Side-chain swaps in an antibody Fv against HypC

The target is the hydrogenase maturation factor HypC from Nitrosomonadales: MCMAVPSRIVALDGVMATVESYGCQRQVSLMLLDEEVSIGDYLLVRAGGLAFERIEAEQALQALALMDEIAATDGGDVHTW

The starting antibody Fv, numbered sequentially along each chain, is: VH: EVQLLESGGGLVQPGGSLRLSCAASGFTLDVLAMAWVRQAPGKGLEWVSLLFIESGRTYYADSVKGRFTISRDNSKNTLFLQMNRLRVEDTAVYFCVRTLDETDLAFDLWGRGTLVTVSS VL: DIQMTQSPSTLSASVGDRVTMTCRASQTVDLLLAWYQQKPGKAPKLLIYQASSLQSGIPSRFSGSGSGTEFTLTISSLQPDDVATYYCQQSMNGFTFGLGTKVEIK

The two are predicted to dock like this:
Amino acid sequence: MCMAVPSRIVALDGVMATVESYGCQRQVSLMLLDEEVSIGDYLLVRAGGLAFERIEAEQALQALALMDEIAATDGGDVHTW
Amino acid sequence: EVQLLESGGGLVQPGGSLRLSCAASGFTLDVLAMAWVRQAPGKGLEWVSLLFIESGRTYYADSVKGRFTISRDNSKNTLFLQMNRLRVEDTAVYFCVRTLDETDLAFDLWGRGTLVTVSS
Amino acid sequence: DIQMTQSPSTLSASVGDRVTMTCRASQTVDLLLAWYQQKPGKAPKLLIYQASSLQSGIPSRFSGSGSGTEFTLTISSLQPDDVATYYCQQSMNGFTFGLGTKVEIK
């Protein structure tokens, strides 16, 4: 499932990029970005495919690690009262 | 009351130059982006150029890159298109347009257009 | 380059008819697809943005659907005021317009 999480650039073609998150790829538009990007950079993408922010790899990996941690605890957190 | 009004069109010979102006009224050019779109007589629409207002970044269609320059003057609330080395293929009505917002770069406000005729 | 193919080129229908036209992109444009209406001698007018969002001031008889490469503009009940040429436009990679669908009343 491709969600609105930091997505890594795996290919570039002009103002289009192919990005990947959690094994899912999608094509996104770079038109809003105010800076040049490279393969390996991470992007935040609006629903509909318009990338709006480049984030540093450290920030992206921290966000992904947090999301992985939340997913790992998901099955054990709920108690009925 | 919100309007865009283009001017500066006319008849010019191939190789010549023209400068189009687009005056905004009812709003300030504090928008995401402005653009030019053209339509040759009896033909469809063709995007020409786009300017992001805050950053100053510009984009051009391949057919005009190197010949046309988009710019603005905030003090006059005006967008410009400088057209150099004009060709017969550049003959069209030129529309000044405003983009909607960051969710989609659709053109939500259009001027009435100004006709540029490039002919010997 | 992303090419946009509109069909049909011309569409004739009666007042009150449901009218549907399509737009196909040569590669995915996700939801970055807009529809415009243009009447003779006038500037185009934005109808739909982001594939299905109705622009302010546009009658609710207009609707858009689709994503990726296939998109549809529908007029639920054609009115005389809807006689125009309709253009789709992608904004994923630059801006490319389709060639238009001309809508007429028979």
């Amino acid at each position: 499932m491709c969600m609105a999480v930091p997505s890594r650039i795996v290919a570039l073609d002009g103002v289009m990029a192919t990005v990947e998150s959690y094994g899912c790829q999608r094509q996104v538009s770079l038109m809003l970005l105010d800076e040049e990007v490279s393969i390996g950079d991470y992007l935040l993408v609006r629903a509909g495919g318009l990338a709006f922010e480049r984030i540093e790899a450290e920030q992206a990996l921290q966000a992904l690690a947090l999301m992985d941690e939340i997913a790992a605890t998901d099955g054990g957190d709920v108690h009925t009262w | 009351e919100v309007q865009l009004l283009e001017s500066g069109g006319g008849l010019v010979q191939p190789g010549g130059s023209l400068r189009l102006s687009c005056a905004a009224s009812g709003f300030t050019l504090d928008v995401l982006a402005m653009a030019w779109v053209r339509q040759a007589p009896g033909k469809g629409l063709e995007w020409v150029s786009l300017l992001f207002i805050e950053s100053g970044r510009t984009y051009y269609a391949d057919s005009v890159k190197g010949r046309f320059t988009i710019s603005r003057d905030n003090s006059k609330n005006t967008l410009f298109l400088q057209m150099n080395r004009l060709r017969v293929e550049d003959t069209a009505v030129y529309f000044c347009v405003r983009t909607l917002d960051e969710t989609d770069l659709a053109f939500d406000l259009w001027g009435r257009g100004t006709l540029v005729t490039v002919s010997s | 380059d992303i090419q946009m193919t509109q069909s049909p080129s011309t569409l004739s229908a009666s007042v009150g008819d449901r009218v549907t036209m399509t737009c196909r992109a040569s590669q995915t444009v996700d939801l970055l697809l807009a529809w415009y209406q243009q009447k003779p001698g006038k500037a185009p007018k934005l109808l739909i943005y982001q594939a299905s969002s109705l622009q302010s001031g546009i009658p609710s008889r207009f609707s858009g659907s689709g994503s990726g490469t296939e998109f549809t503009l529908t007029i639920s009940s054609l009115q005389p005021d809807d006689v125009a040429t309709y253009y789709c436009q992608q904004s994923m990679n630059g801006f490319t317009f389709g060639l238009g669908t001309k809508v007429e009343i028979k």

All structures and outcomes described here are computational predictions rather than measurements.

The first mutant, heavy-chain L105→K + light-chain D30→I, is computed to bind far more weakly than the starting design. In CDR-H3, L105 packs against target M31, while D30 in CDR-L1 forms a salt bridge with target R26 and rests on G48 and G49. The mutant has no reliable pose, so its contacts cannot be read. Putting a charge beside a methionine and a hydrocarbon beside an arginine could each be costly. The start remains the working design.

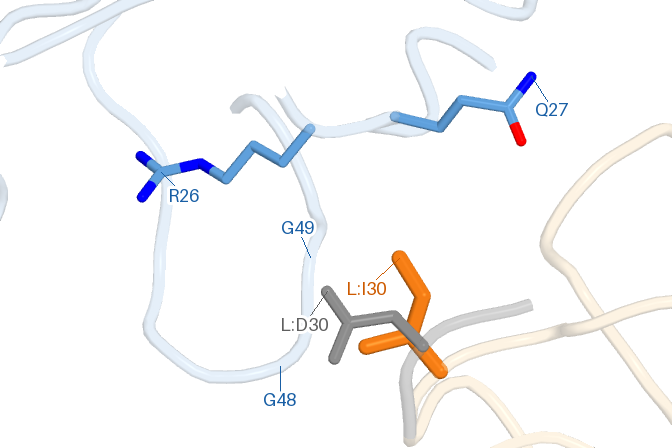
Light-chain D30→I near target R26, Q27, G48 and G49, with the old side chain gray, the new one orange and target residues blue. The close-ups each come from a single predicted structure, whose polar contacts are dashed; some don't hold up in repeat predictions, and the text doesn't count them.

The light-chain L31→F + L32→I mutant, modelled with the target, appears to be a weaker binder. Both CDR-L1 replacements still pack on target G48, and I32 still reaches L50, but the backbone hydrogen bond between light-chain residue 31 and G48 disappears. Glycine lets a partner's backbone come close, and the new shapes may hinder that approach. New salt bridges from heavy-chain D101 and D104 to target R46 do not make up the difference, and the pair is dropped.

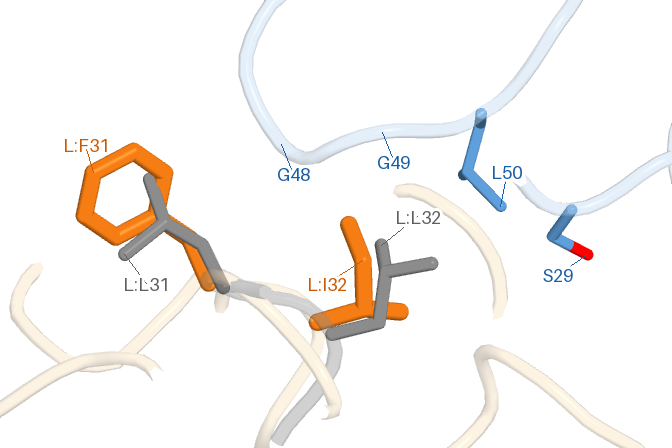
Light-chain L31→F + L32→I beside target S29, G48, G49 and L50.

Swapping in light-chain D30→A + M92→T is expected to leave a much weaker binder. M92, in CDR-L3, lies across the target strand residues M16, V28 and S29, and its backbone hydrogen-bonds to S29. Threonine lacks that reach, and alanine cannot pair with target R26 as D30 does. With no dependable pose and two swaps at once, the cause stays open. Neither is kept.

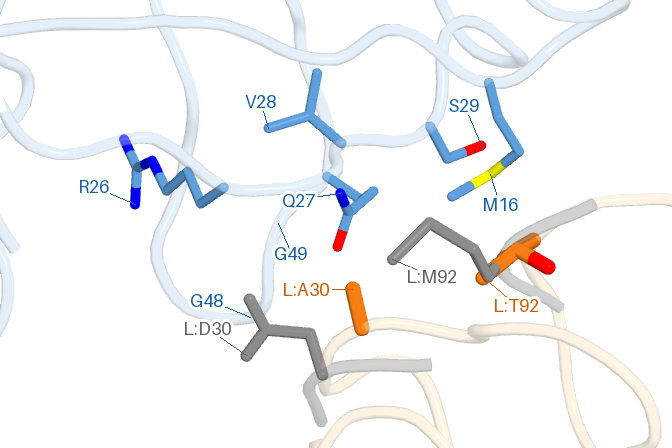
Light-chain D30→A + M92→T with target M16, R26, Q27, V28, S29, G48 and G49.

For heavy-chain Y59→W, the predicted outcome is a large loss of affinity. Tryptophan packs on target V15 and M31 just as tyrosine does. However, its CDR-H2 neighbour R57 loses its hydrogen bonds to the backbone of target M31 and L32. The larger ring may disturb how the two loops meet, so tyrosine stays.

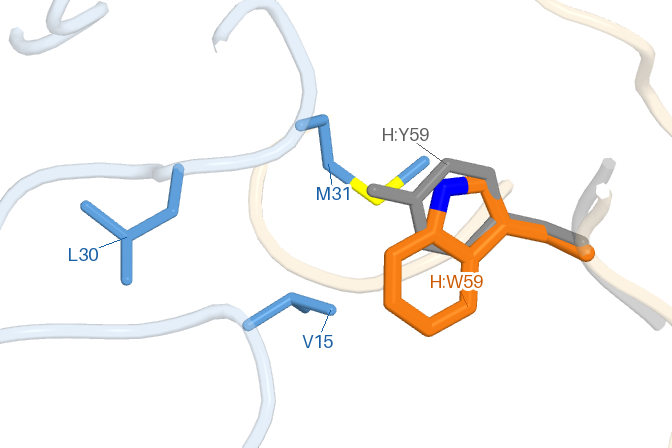
Heavy-chain Y59→W next to target V15, L30 and M31.

According to the model, heavy-chain L105→I probably impairs recognition of the target. Isoleucine keeps the contact with target M31 and adds L32, yet heavy-chain F52 loses target L32 and heavy-chain R57 again gives up its backbone bonds to M31 and L32. That rearrangement may outweigh the added packing, and the swap is set aside.

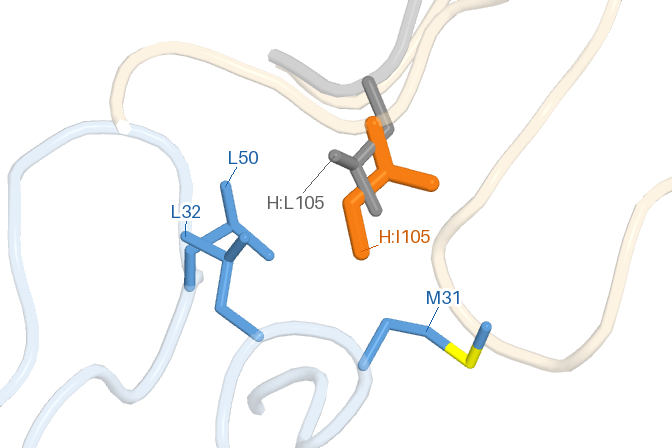
Heavy-chain L105→I with target M31, L32 and L50.

With light-chain S91→G in place, the mutant falls far below the working design in predicted binding. This CDR-L3 serine only grazes target S29, and glycine only grazes S29 and M31, so direct contacts explain little. Heavy-chain R57 loses the same backbone bonds, suggesting that serine helps shape the binding site indirectly. It is retained.

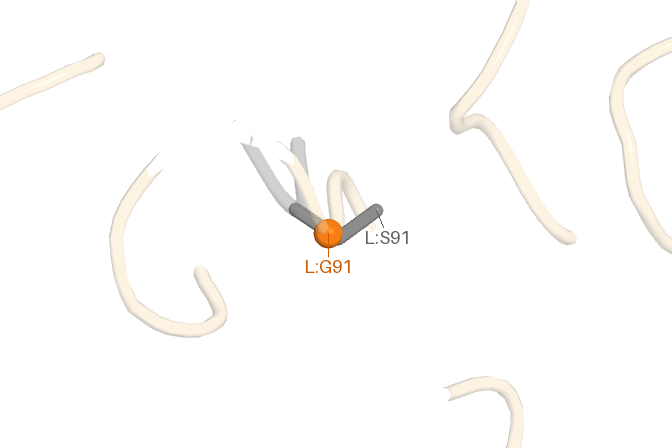
Light-chain S91→G, with no target residue near enough to be drawn.

For heavy-chain F52→L + E102→D, the computation gives weaker binding. In CDR-H2, F52 covers target M31 and L32, whereas leucine reaches only L32. In CDR-H3, E102 packs on target L32 and makes a backbone hydrogen bond to R46, whereas aspartate hardly meets R46. Both swaps conserve the general chemistry but reduce size, which may leave the fit too loose. Neither is carried forward.

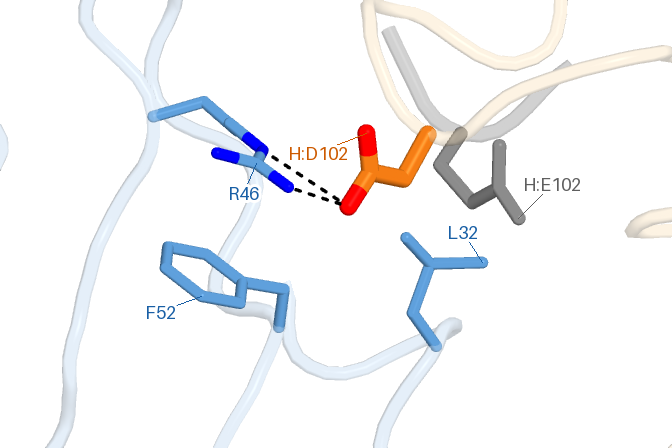
Heavy-chain E102→D near target L32, R46 and F52.

The light-chain N93→A mutant looks like a stronger binder when modelled in the complex. This CDR-L3 asparagine presses against target V15 and M16, while alanine touches only M16. A polar amide is a poor partner for two nonpolar side chains, and a methyl group may fit there with less crowding and no need to shed bound water. A93 joins the working design.

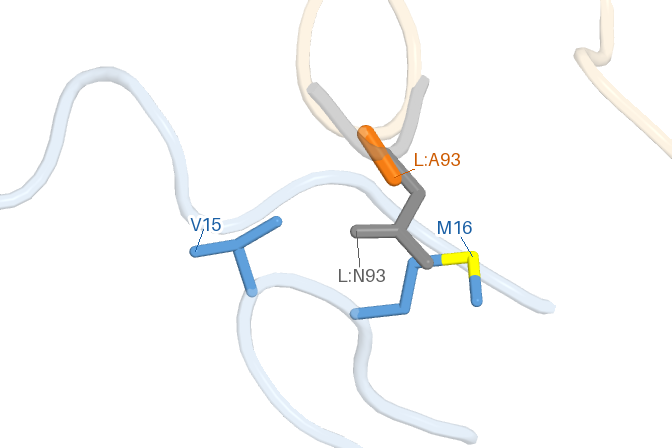
Light-chain N93→A beside target V15 and M16.

Introducing heavy-chain F52→P is predicted to make a far weaker binder. Phenylalanine's packing on target M31 and L32 is gone, and proline makes no consistent contact in its place. Heavy-chain R57 also loses its bond to the backbone of target L33, and heavy-chain E54 comes close to the like-charged target D34. Proline probably both removes a useful surface and distorts CDR-H2, and it is discarded.

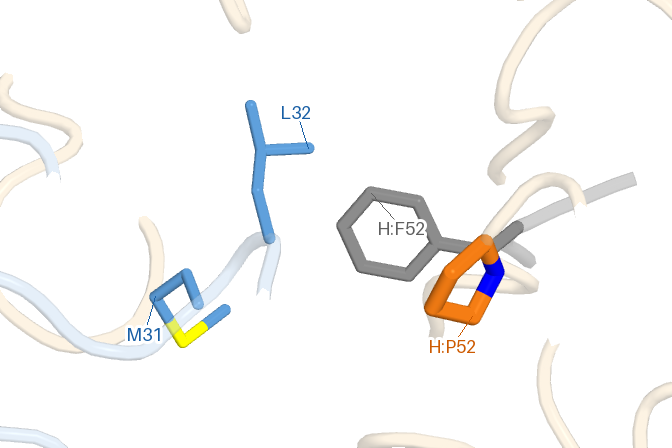
Heavy-chain F52→P with target M31 and L32.

For heavy-chain F52→Y, the prediction is a loss of affinity. Tyrosine hydrogen-bonds to the backbone of target M31 and packs on D34, giving up phenylalanine's packing on M31 and L32. Heavy-chain Y59 also loses target M31, and heavy-chain E102 loses a salt bridge to target R46. The hydroxyl seems to find a partner at the price of a shifted pose. Phenylalanine stays, having fared better than the leucine, proline and tyrosine mutants.

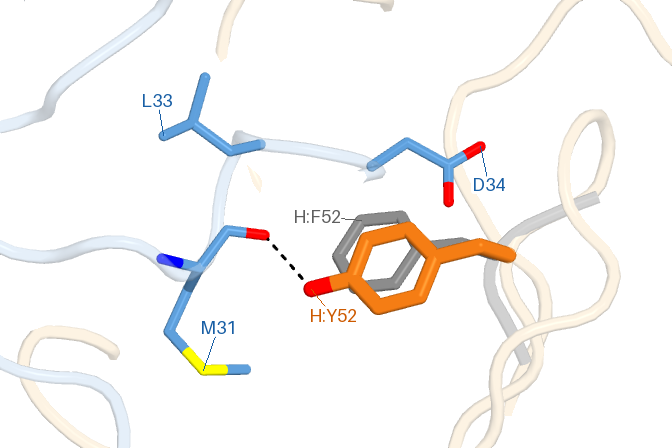
Heavy-chain F52→Y near target M31, L33 and D34, with the old binder laid onto the new pose.

In the model, light-chain G94→L probably enhances recognition of the target. Glycine at this CDR-L3 position merely brushes target V15 and M31, while leucine packs against M31, plausibly filling spare room beside the methionine. Heavy-chain F52 loses its own contact with that residue, and heavy-chain R57 forms a salt bridge with target D34. L94 is carried forward alongside A93.

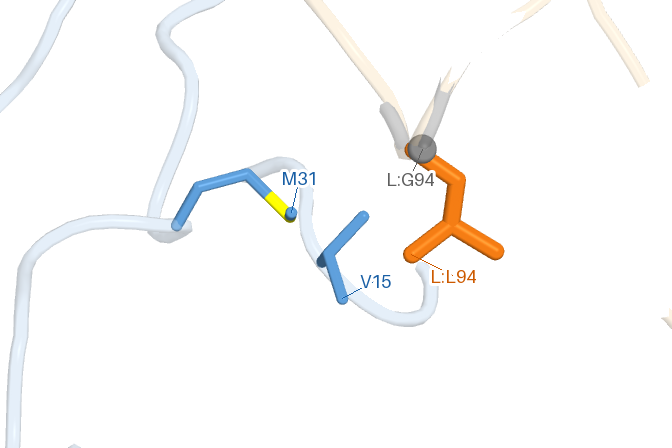
Light-chain G94→L beside target V15 and M31.

With light-chain A93→M, the mutant is predicted to underperform the working design. Methionine packs on both target V15 and M16, as the original asparagine did, while alanine meets only M16. Since a polar and a nonpolar larger residue both fare worse, small size seems to be what matters here. Alanine remains.

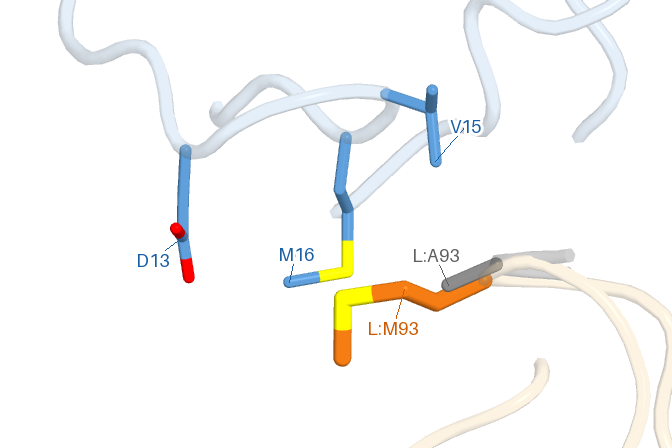
Light-chain A93→M with target D13, V15 and M16.

Computed binding for heavy-chain S55→V + light-chain D30→K is weaker. In CDR-H2, S55 hydrogen-bonds to target D34, whereas valine can only rest against it. Lysine replaces the light-chain salt bridge to target R26 with two positive charges close together, and it keeps target G49 but loses G48. Either mismatch could be responsible, and both swaps are dropped.

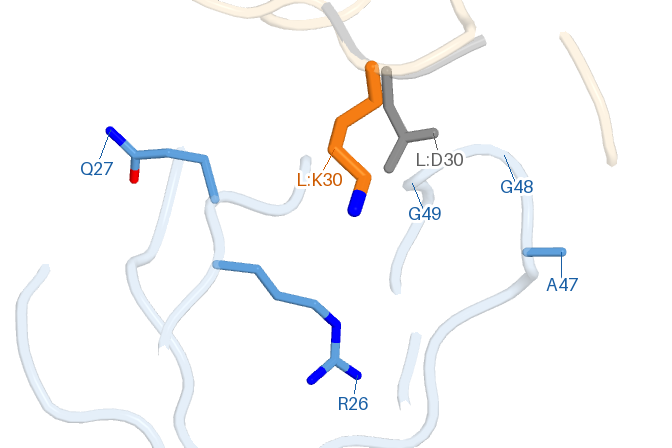
Light-chain D30→K near target R26, Q27, A47, G48 and G49.

Modelled against the target, heavy-chain L105→Y + light-chain F95→W appears to be a much weaker binder. Both original residues pack on target M31, as do both replacements, and tyrosine adds packing on target L50 and a hydrogen bond to the backbone of L32. But heavy-chain R57 loses its bond to the target M31 backbone and its salt bridge to D34, and heavy-chain E102 loses its backbone bond to target R46. The added bulk may push these partners apart. The working design is unchanged.

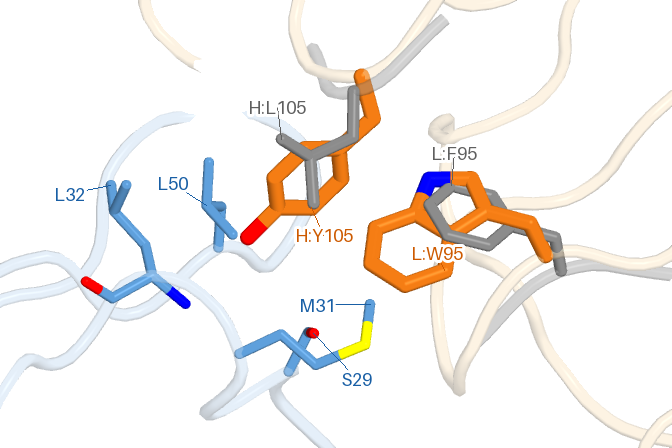
Heavy-chain L105→Y + light-chain F95→W with target S29, M31, L32 and L50.

Swapping in light-chain Q27→F + D30→N is expected to give a stronger binder. In CDR-L1, glutamine scarcely reaches target M16 and Q27, while phenylalanine packs on both. Asparagine gives up the salt bridge to target R26 and the G48 contact, but hydrogen-bonds to the backbone of target Q27 and stays on G49. Heavy-chain R57 also bonds to the target L32 backbone. The R26 salt bridge is apparently dispensable in this combination, though neither swap can take the credit alone. Both enter the working design.

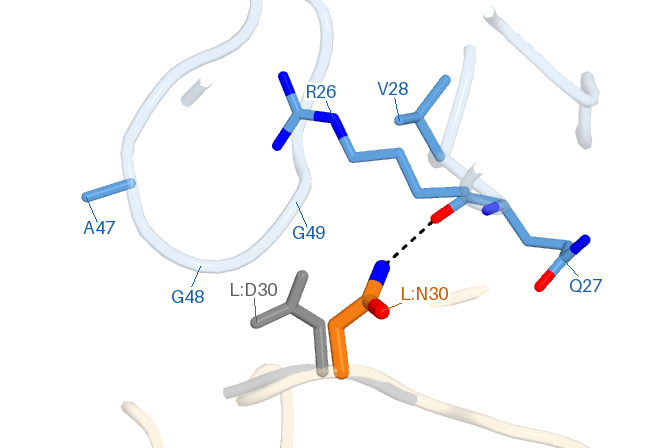
Light-chain D30→N among target R26, Q27, V28, A47, G48 and G49.

For heavy-chain L105→I, now made in this working design, the predicted outcome is about the same affinity. Leucine here packs on target M31 and L32, isoleucine only on M31, and heavy-chain R57 loses its bond to the target L32 backbone. The earlier penalty does not recur, so the effect seems to depend on the surrounding design. Unlike before, R57 does not lose its bond to target M31, which may be why. Leucine is kept.

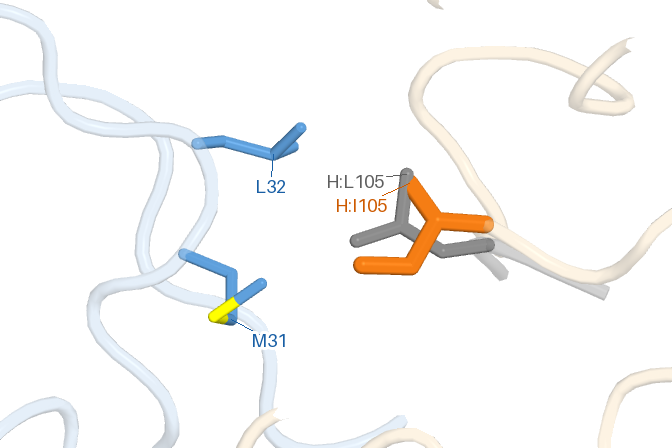
Heavy-chain L105→I beside target M31 and L32.

The model suggests that light-chain L32→Y + S91→Y greatly impairs recognition of the target. Leucine packs on target G48, G49 and L50, and its replacement loses G49. Y91 only skims target M31, where serine skimmed S29. Heavy-chain L32 loses target L32, and heavy-chain R57 loses its backbone bonds to target M31 and L32. Two large rings may unsettle the pose, and neither is adopted.

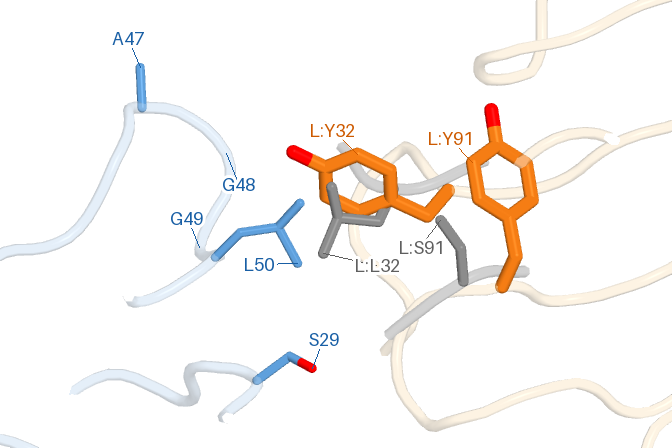
Light-chain L32→Y + S91→Y near target S29, A47, G48, G49 and L50.

The best design overall carries light-chain Q27→F + D30→N + N93→A + G94→L, with the heavy chain unchanged. Its interface is confidently modelled, and it is predicted to bind far better than the start.

Its sequence is: VH: EVQLLESGGGLVQPGGSLRLSCAASGFTLDVLAMAWVRQAPGKGLEWVSLLFIESGRTYYADSVKGRFTISRDNSKNTLFLQMNRLRVEDTAVYFCVRTLDETDLAFDLWGRGTLVTVSS VL: DIQMTQSPSTLSASVGDRVTMTCRASFTVNLLLAWYQQKPGKAPKLLIYQASSLQSGIPSRFSGSGSGTEFTLTISSLQPDDVATYYCQQSMALFTFGLGTKVEIK

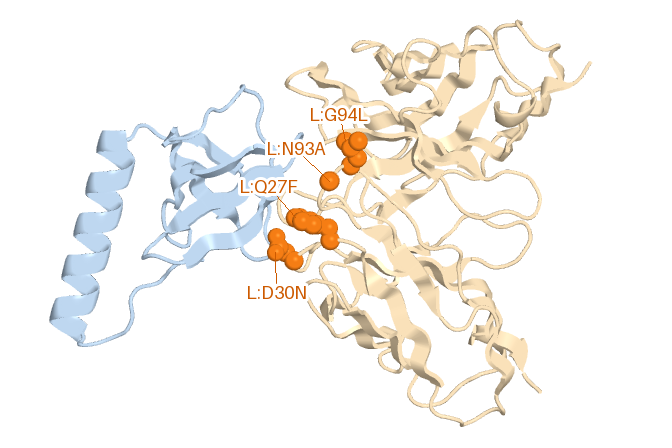
The final complex, with the target pale blue, the binder pale orange and side chains that differ from the start shown as orange spheres.

The predictions favor a binder that surrounds the target's M31–D34 loop with nonpolar packing and well-placed polar groups. Heavy-chain Y59 and L105 and light-chain L94 and F95 pack on target M31, and phenylalanine is preferred at heavy-chain position 52. Heavy-chain R57 bonds to the backbone of target M31, L32 and L33 and pairs with D34, which also takes a hydrogen bond from heavy-chain S55. Losing some of those arginine bonds is a recurring feature of mutants predicted to be weaker. Nearby, heavy-chain E102 holds target R46 through a backbone bond.

Along the target strands, the predictions favor a long, flexible light-chain M92 across M16 and Q27–S29, a small A93 against M16, and an aromatic F27 together with a neutral, polar N30 by target Q27. Light-chain L31 and L32 suit the target's G48–L50 loop, and light-chain S91 is best left as serine despite its slight contact.

The models argue against larger aromatics around target M31, proline at heavy-chain position 52, bulk at light-chain position 93 and, less certainly, positive charge beside target R26 or M31. An added contact tends to help the prediction only when the existing backbone hydrogen bonds survive.